Interviewer: The target is a DUF2218 domain-containing protein from Salinivibrio: MPSMTTMIESEHAPRYLQTLCRHFGRKVEASWDEQTGRVHFPAGVCDMQVQGTQLRFTCHADDEASLTLVTETVSSHIEMFARREALPHQWQCVADA

The starting nanobody is: QLQLVETGGGLVKPGGSLRLSCVVSGFTVSYPNMAWVRQAPGKELEWVSSIFRLFDDIYYEDSVKGRFTISTDNAKNTLYLQMSSLKPEDTAVYYCARLLGFFTLSGYWGQGTQVTVSS

The two are predicted to dock like this:
């Protein structure tokens, strides 16, 4: 199952988890607590994990095209909700193993 | 296999209106970040507007808010930009895009359509 991960660094990381999960949960199945989140997009799943000031995203899908749709959605919303805070991130493949 | 084809550009007087269309094939407009991006003469690319139809997320660059409206027609797999109260500063080539992020402007692009706002 194709997977990709990325991480952002912010003192607001817990708030971004809550904001992203609440926003997506308006339209798709999402569950979250103070440190973790899971969002079920039509194309795949995104898991979120807060550790201190780090927020890690791990996305899974059945194929590469679907995985790209998931990561596009996540990246776009990180950029929009962070607005003027620079939150650089690069997606990295997780080995299929 | 992915295609984005823009139409609807042209010459219009200041204060006028114009609707750009982008017909998409190879994917549905309702799912990804669908966007309009423009490039004025001698300027860098400028993101104009984005829509994530699935989430009803609609965003505009500040200078076009209240004047431009982004929308989709899912049955026709088409993205639109309705432009009103056009100014000479809106003169640019307008591109339809499926963006991988938001402000990074990486993605799949159309060929562009020229919009000229001039007296």
């Amino acid at each position: 199952m194709p997977s990709m991960t990325t991480m952002i660094e912010s003192e607001h990381a817990p708030r971004y988890l809550q904001t992203l999960c609440r926003h997506f949960g308006r339209k798709v199945e999402a569950s979250w607590d103070e440190q973790t989140g899971r969002v079920h997009f039509p194309a795949g799943v995104c898991d979120m994990q807060v550790q201190g000031t780090q927020l890690r995203f791990t996305c899974h899908a059945d194929d590469e095209a679907s995985l790209t749709l998931v990561t596009e959605t996540v990246s776009s919303h990180i950029e929009m909700f962070a607005r003027r805070e620079a939150l650089p991130h690069q997606w990295q493949c997780v080995a299929d193993a | 296999q992915l295609q984005l084809v823009e139409t609807g550009g042209g010459l219009v007087k200041p204060g006028g209106s114009l609707r750009l269309s982008c017909v998409v094939s190879g994917f549905t407009v309702s799912y990804p970040n669908m966007a309009w991006v423009r490039q004025a003469p001698g300027k860098e690319l400028e993101w104009v507007s984005s829509i994530f139809r699935l989430f009803d997320d609609i965003y505009y660059e500040d200078s076009v808010k209240g004047r431009f409206t982004i929308s989709t027609d899912n049955a026709k797999n088409t993205l639109y930009l309705q432009m009103s109260s056009l100014k000479p500063e809106d003169t640019a080539v307008y591109y339809c895009a499926r963006l991988l992020g938001f402000f990074t402007l990486s993605g799949y692009w159309g060929q562009g359509t020229q919009v000229t706002v001039s007296s």

Designer: All structures and binding effects here are computed predictions, not laboratory measurements.

Interviewer: The first variant combines N33A and L54F. Binder Asn33, in CDR1, hydrogen-bonds to target Ser76, and binder Leu54, in CDR2, rests against target Pro42. Do the edits leave predicted binding intact?

Designer: No, they impair it, and the variant has no reliable pose. Alanine cannot make that hydrogen bond and phenylalanine may crowd the proline, but either edit could be responsible. The starting design remains the current lead.

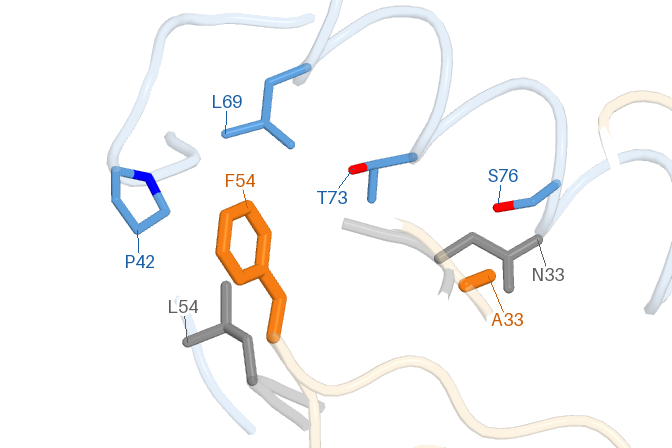
N33A and L54F, with old side chains in gray, new ones in orange, and target Pro42, Leu69, Thr73 and Ser76 in blue. Here and below, any dashes link polar atoms that lie close in one sampled model; the description keeps to bonds found in a majority of the models.

Interviewer: L54D alone swaps the leucine against target Pro42 for aspartate. Is predicted binding up, down or flat?

Designer: Down, with the binder's placement uncertain. A short, charged side chain probably suits the nonpolar proline ring less well than leucine does.

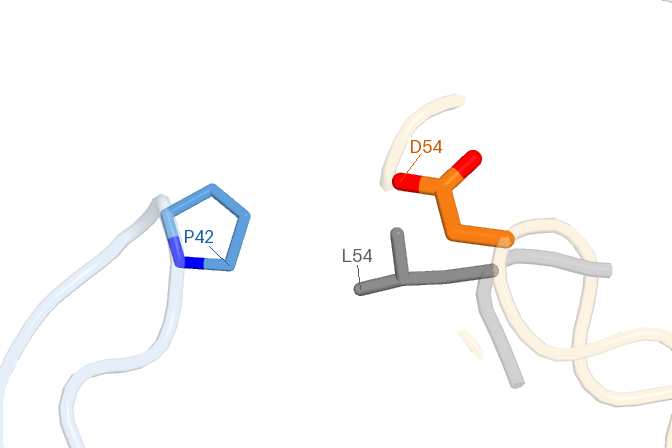
L54D beside target Pro42, with the variant laid onto the earlier design's pose.

Interviewer: Next come F55V and R98M. Binder Phe55 nestles among target Phe24, Lys27, Val28, Phe41, Thr73 and His77, while Arg98, in CDR3, forms a salt bridge with target Glu72. Is this a predicted downgrade?

Designer: Yes, a downgrade. The pose moves, valine reaches only target Phe24, Val28 and Phe41, and methionine finds no lasting partner. The salt bridge from binder Asp56 to target Lys27 also goes. Lost packing and lost charge pairing could both contribute.

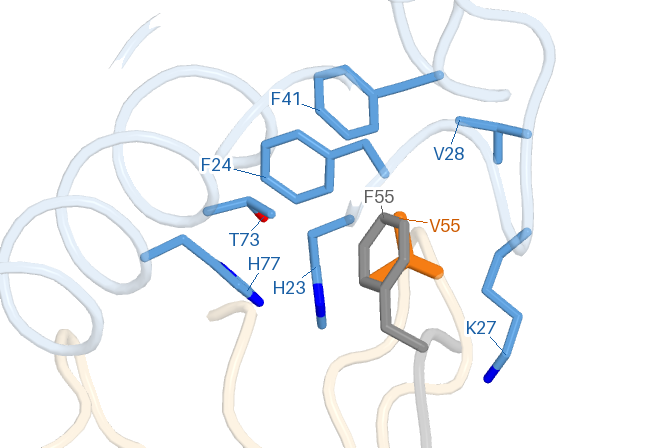
F55V among target residues including Phe24, Lys27, Val28 and Phe41.

Interviewer: N33T replaces the asparagine bonded to target Ser76 with threonine. Is it expected to bind worse?

Designer: Yes, far worse, and no dependable pose emerges. In this lead, the shorter, branched side chain may fail to reproduce the bond or may disturb the loop.

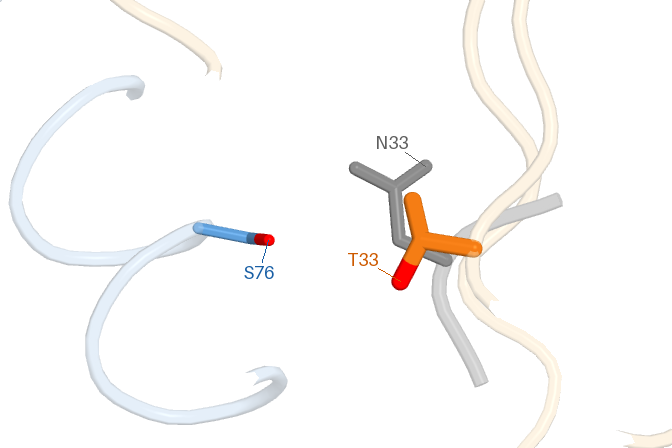
N33T next to target Ser76.

Interviewer: Consider Y31K with L99Y. Binder Tyr31 only grazes target Leu69, as binder Leu99 does target Glu72. Is modelled affinity intact?

Designer: No, it drops. The pose is too uncertain to read, and such light original contacts don't explain the loss or single out either edit.

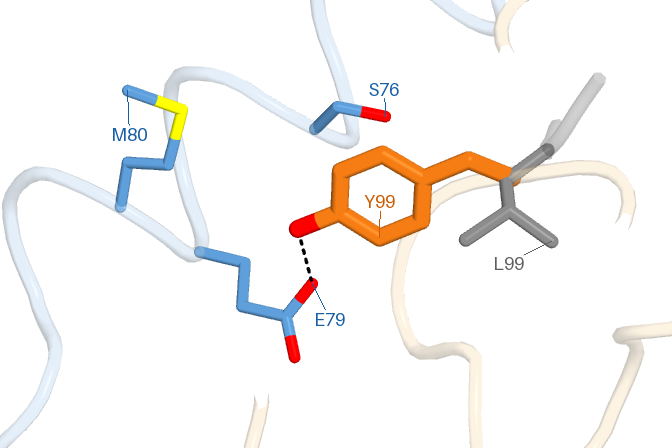
L99Y with target Ser76, Glu79 and Met80.

Interviewer: F52L changes a CDR2 ring lying against Thr73, Ser76 and His77 on a target helix. Is predicted binding gained or reduced?

Designer: Reduced. Leucine touches target Ser76, His77 and Met80, and the binder settles differently, making some new contacts but losing its salt bridges to target Lys27 and Glu72. The broad ring may help seat the binder on this helix.

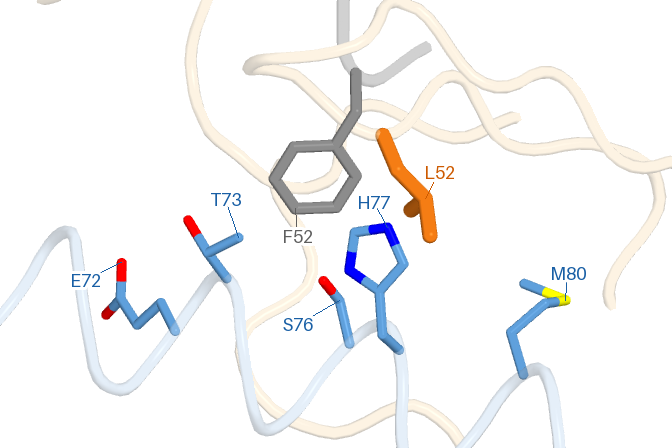
F52L with target Glu72, Thr73, Ser76, His77 and Met80.

Interviewer: F55L puts leucine where the binder's ring meets target Phe24, Val28, Phe41 and their neighbours. Does that leave binding intact in the prediction?

Designer: No, it impairs binding, and the placement is unreliable. Since leucine is also hydrophobic, this pocket probably favors phenylalanine's size and flat aromatic shape.

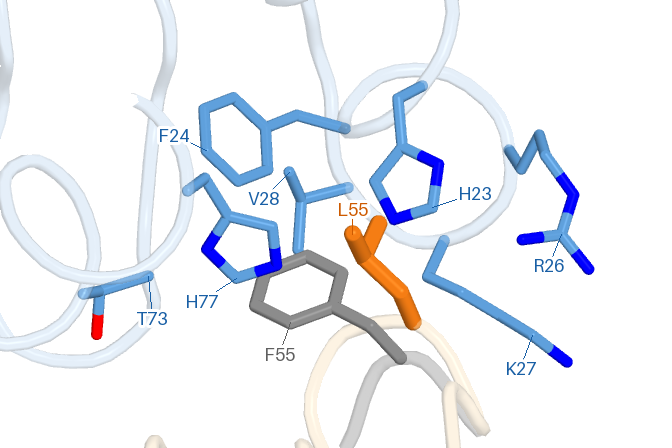
L55 from the F55L variant, laid onto the earlier design's pose near target Phe24, Lys27, Val28 and His77.

Interviewer: Now F52L, at the ring against the target helix, comes with L100R, which replaces a CDR3 leucine touching target Glu72. Up, down or flat?

Designer: Predicted binding is down. Binder Leu52 keeps target Ser76 and His77 but loses Thr73, and the arginine makes no consistent contact. The salt bridges to target Lys27 and Glu72 disappear as they do with F52L alone, so that edit may be enough to explain the decline.

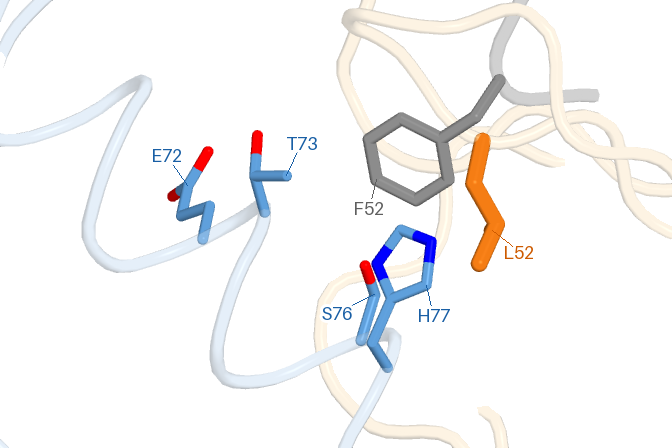
F52L with target Glu72, Thr73, Ser76 and His77.

Interviewer: R53S replaces a CDR2 arginine that has no stable contact with the target. Should we expect a downgrade?

Designer: No, a predicted upgrade, and it becomes the current lead. Serine has no stable contact either, but binder Thr104 gains a hydrogen bond to target Glu79. The benefit looks indirect: a small, uncharged residue may help the loop position binder Phe52 and Phe55.

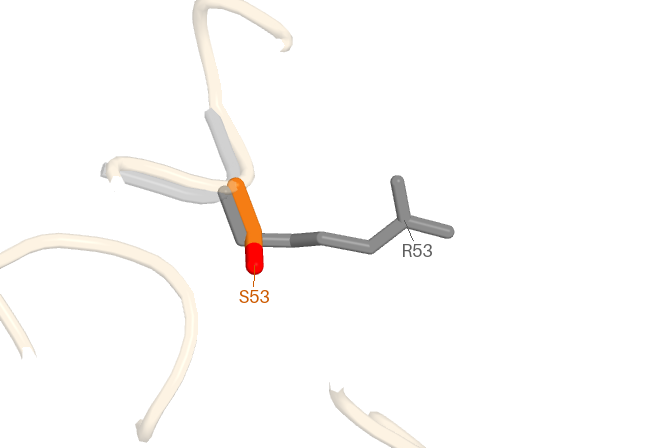
R53S, with no target residue close enough to be drawn.

Interviewer: On that background, L100N puts asparagine in place of the leucine against target Glu72. Is it predicted to bind worse?

Designer: No, about equally, so the edit isn't kept. Asparagine only brushes target Glu72, Ser75 and Ser76, suggesting that leucine's packing contributes little.

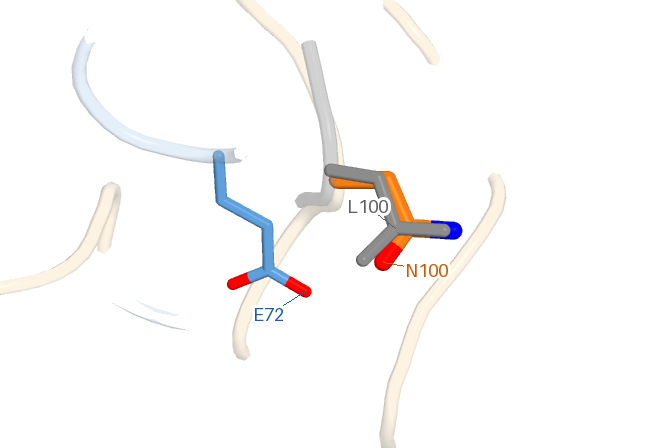
L100N beside target Glu72.

Interviewer: P32A changes a CDR1 proline that sits against target Leu69. Does computed affinity stay the same?

Designer: No, it increases greatly, and P32A joins R53S in the current lead. Alanine hardly reaches target Leu69, which binder Arg98 now touches instead. Several contacts vanish, including a salt bridge from binder Asp57 to target Arg26, so contacts alone don't explain the gain. Removing proline's rigid ring may let the loop fit more comfortably.

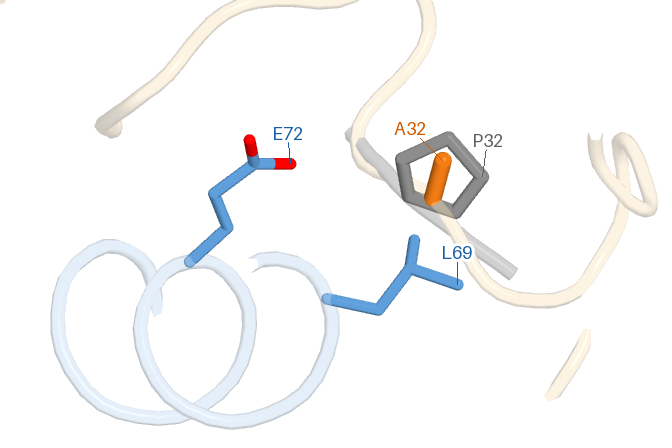
P32A with target Leu69 and Glu72.

Interviewer: T28P comes with D57E. Binder Thr28 has no regular target partner, while binder Asp57 hydrogen-bonds to target His23 and His77 and touches Met80. Is predicted binding gained or reduced?

Designer: Gained, and both edits enter the current lead. Glutamate keeps both hydrogen bonds and lies against target His77. Proline skims target Leu69, and binder Phe27 and Tyr31 now pack against that leucine, though some contacts with target Glu79 and Met80 go. Longer reach or a stiffer CDR1 could help, but the edits can't be credited separately.

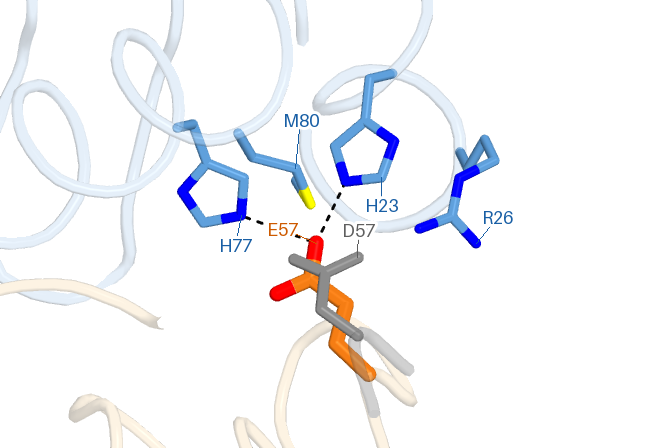
D57E with target His23, Arg26, His77 and Met80.

Interviewer: R98Y replaces the arginine that touches target Leu69 and pairs with target Glu72. Does predicted binding survive intact?

Designer: No, it is impaired. Tyrosine still meets target Leu69 but cannot form the salt bridge, which suggests that positive charge matters here.

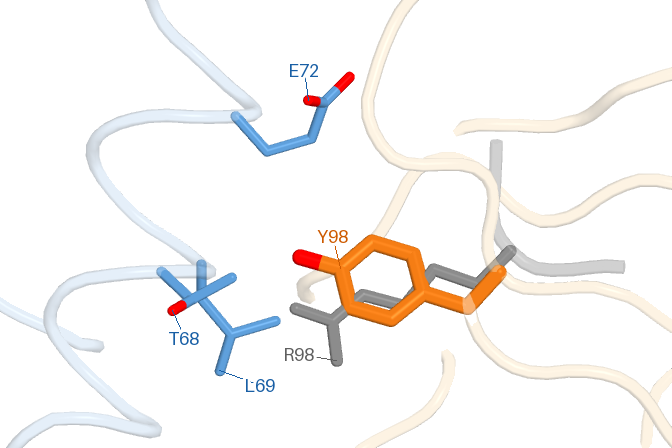
R98Y with target Thr68, Leu69 and Glu72.

Interviewer: L100K puts lysine where leucine leans on target Glu72. Does modelled binding go up, go down or stay flat?

Designer: Flat, so the current lead stands. Lysine lies against the glutamate without forming a salt bridge, so its charge apparently adds little.

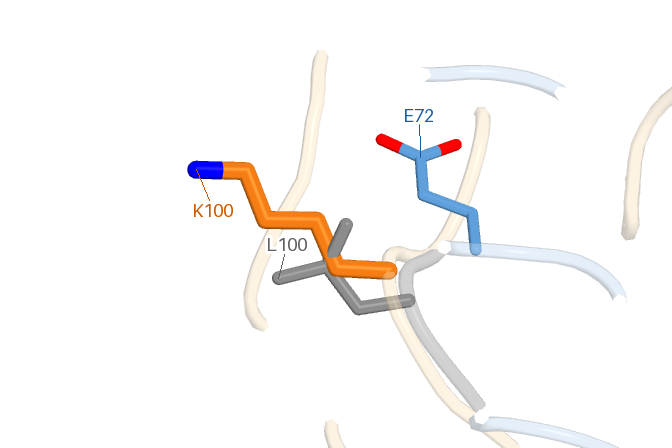
L100K beside target Glu72.

Interviewer: Take N33V with L100R. In the current lead, binder Asn33 no longer has a steady target contact, and binder Leu100 still touches target Glu72. Is this a predicted downgrade?

Designer: No, essentially a lateral move, and neither edit is kept. Valine grazes target Ser76, and arginine forms a salt bridge with target Glu72. With its hydrogen bond already absent, the asparagine may now be easier to replace, though the edits could also offset each other.

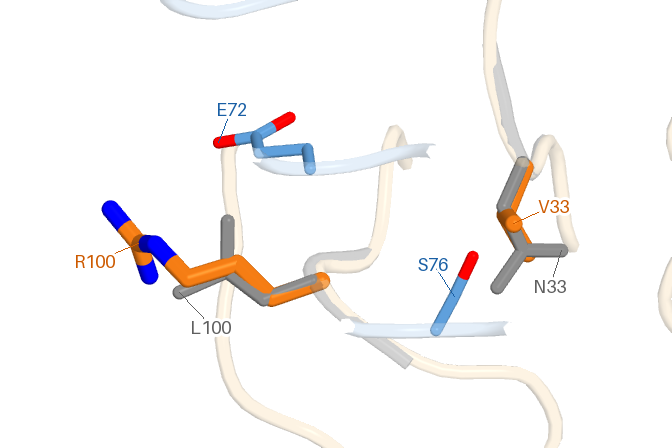
N33V and L100R with target Glu72 and Ser76.

Interviewer: With L100R alone replacing that leucine against target Glu72, is binding expected to be worse?

Designer: No, about equal, and the current lead is unchanged. Arginine touches the glutamate, this time without a salt bridge. That suggests neither edit in the previous pair has much effect on this background.

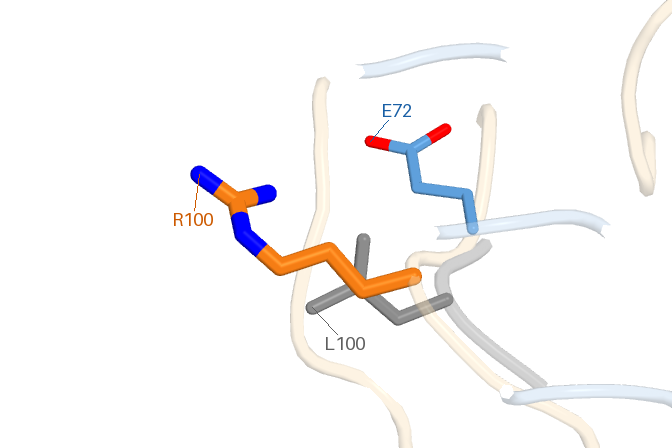
L100R beside target Glu72.

Interviewer: Y31F is paired with D56E. Binder Tyr31 contacts target Pro42 and Leu69, and binder Asp56 forms a salt bridge with target Lys27. Is predicted affinity intact?

Designer: Yes, essentially untouched, and neither edit is carried forward. Glutamate preserves the salt bridge, while phenylalanine adds contacts with target Phe41, Ala43, Val70 and Thr73. Both edits largely conserve the chemistry, and the wider contact brings no evident net benefit.

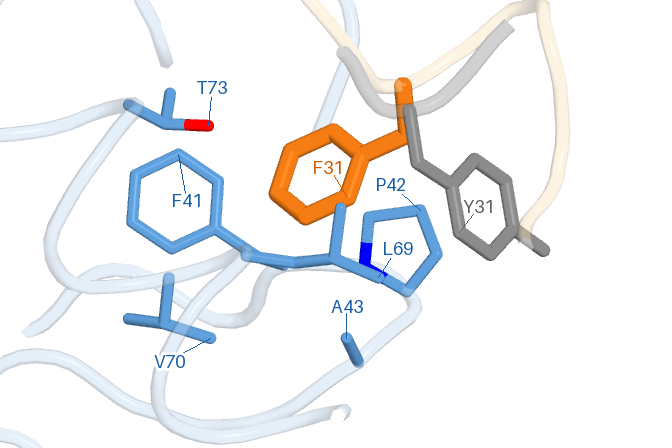
Y31F among target Phe41, Pro42, Ala43, Leu69, Val70 and Thr73.

Interviewer: A32I comes with E57N. Binder Ala32 lightly touches target Leu69, and binder Glu57 hydrogen-bonds to target His23 and His77. Is computed binding gained or reduced?

Designer: Greatly reduced. Asparagine loses both hydrogen bonds and only brushes target His23. Isoleucine still scarcely meets target Leu69, while binder Phe27 and Tyr31 lose their hold on it. The lost bonds, a crowded CDR1 or both could be responsible.

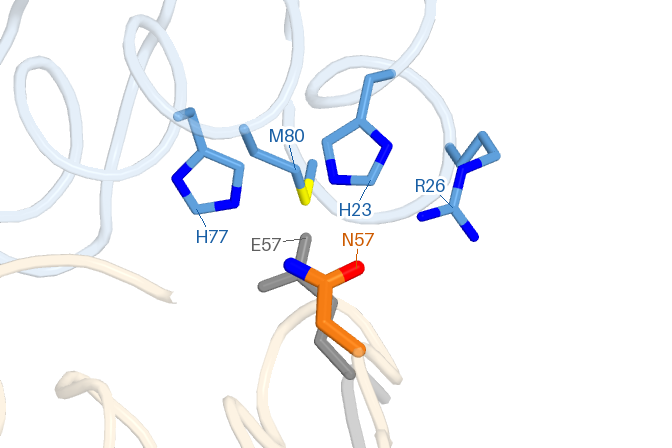
E57N with target His23, Arg26, His77 and Met80.

Interviewer: Which design comes out best overall?

Designer: The one carrying T28P, P32A, R53S and D57E. Its interface is confidently modelled, and it is predicted to bind far better than the start.

Its sequence is: QLQLVETGGGLVKPGGSLRLSCVVSGFPVSYANMAWVRQAPGKELEWVSSIFSLFDEIYYEDSVKGRFTISTDNAKNTLYLQMSSLKPEDTAVYYCARLLGFFTLSGYWGQGTQVTVSS

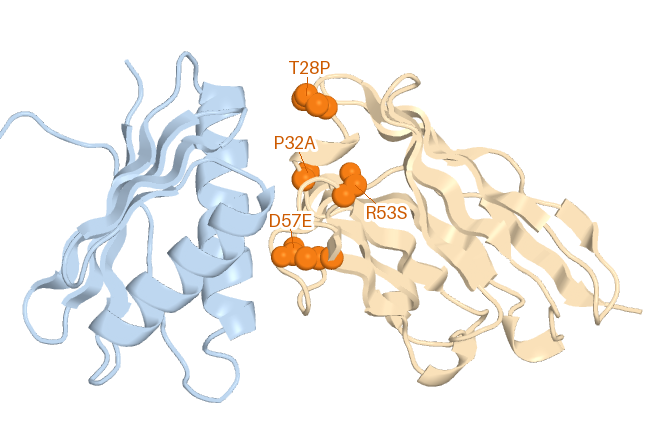
The whole final complex, with the target in pale blue, the binder in pale orange and side chains that differ from the start as orange spheres.

Interviewer: What does this target want from a binder?

Designer: The predictions favor an aromatic core in CDR2. Binder Phe55 sits among target Phe24, Lys27, Val28 and Phe41, and binder Phe52 lies against target Thr73 and His77. Beside them, nonpolar binder Leu54 covers target Val28 and Pro42.

Around that core, they favor an acidic residue at binder position 56 for target Lys27, another at 57 for target His23 and His77, and arginine at 98 for target Glu72. Binder Phe27 and Tyr31 cover target Leu69. Binder Phe102 and Phe103 cover the region around target Glu79, though no variant tests replacing those two.

Small side chains are favored at binder positions 32 and 53, probably through loop shape. Position 100 tolerates leucine, asparagine, lysine or arginine, whereas tolerance at 33 appears to depend on the surrounding design. The predictions argue against shrinking the CDR2 rings, putting aspartate at 54, removing the charge at 98, or combining a bulkier residue at 32 with a neutral one at 57.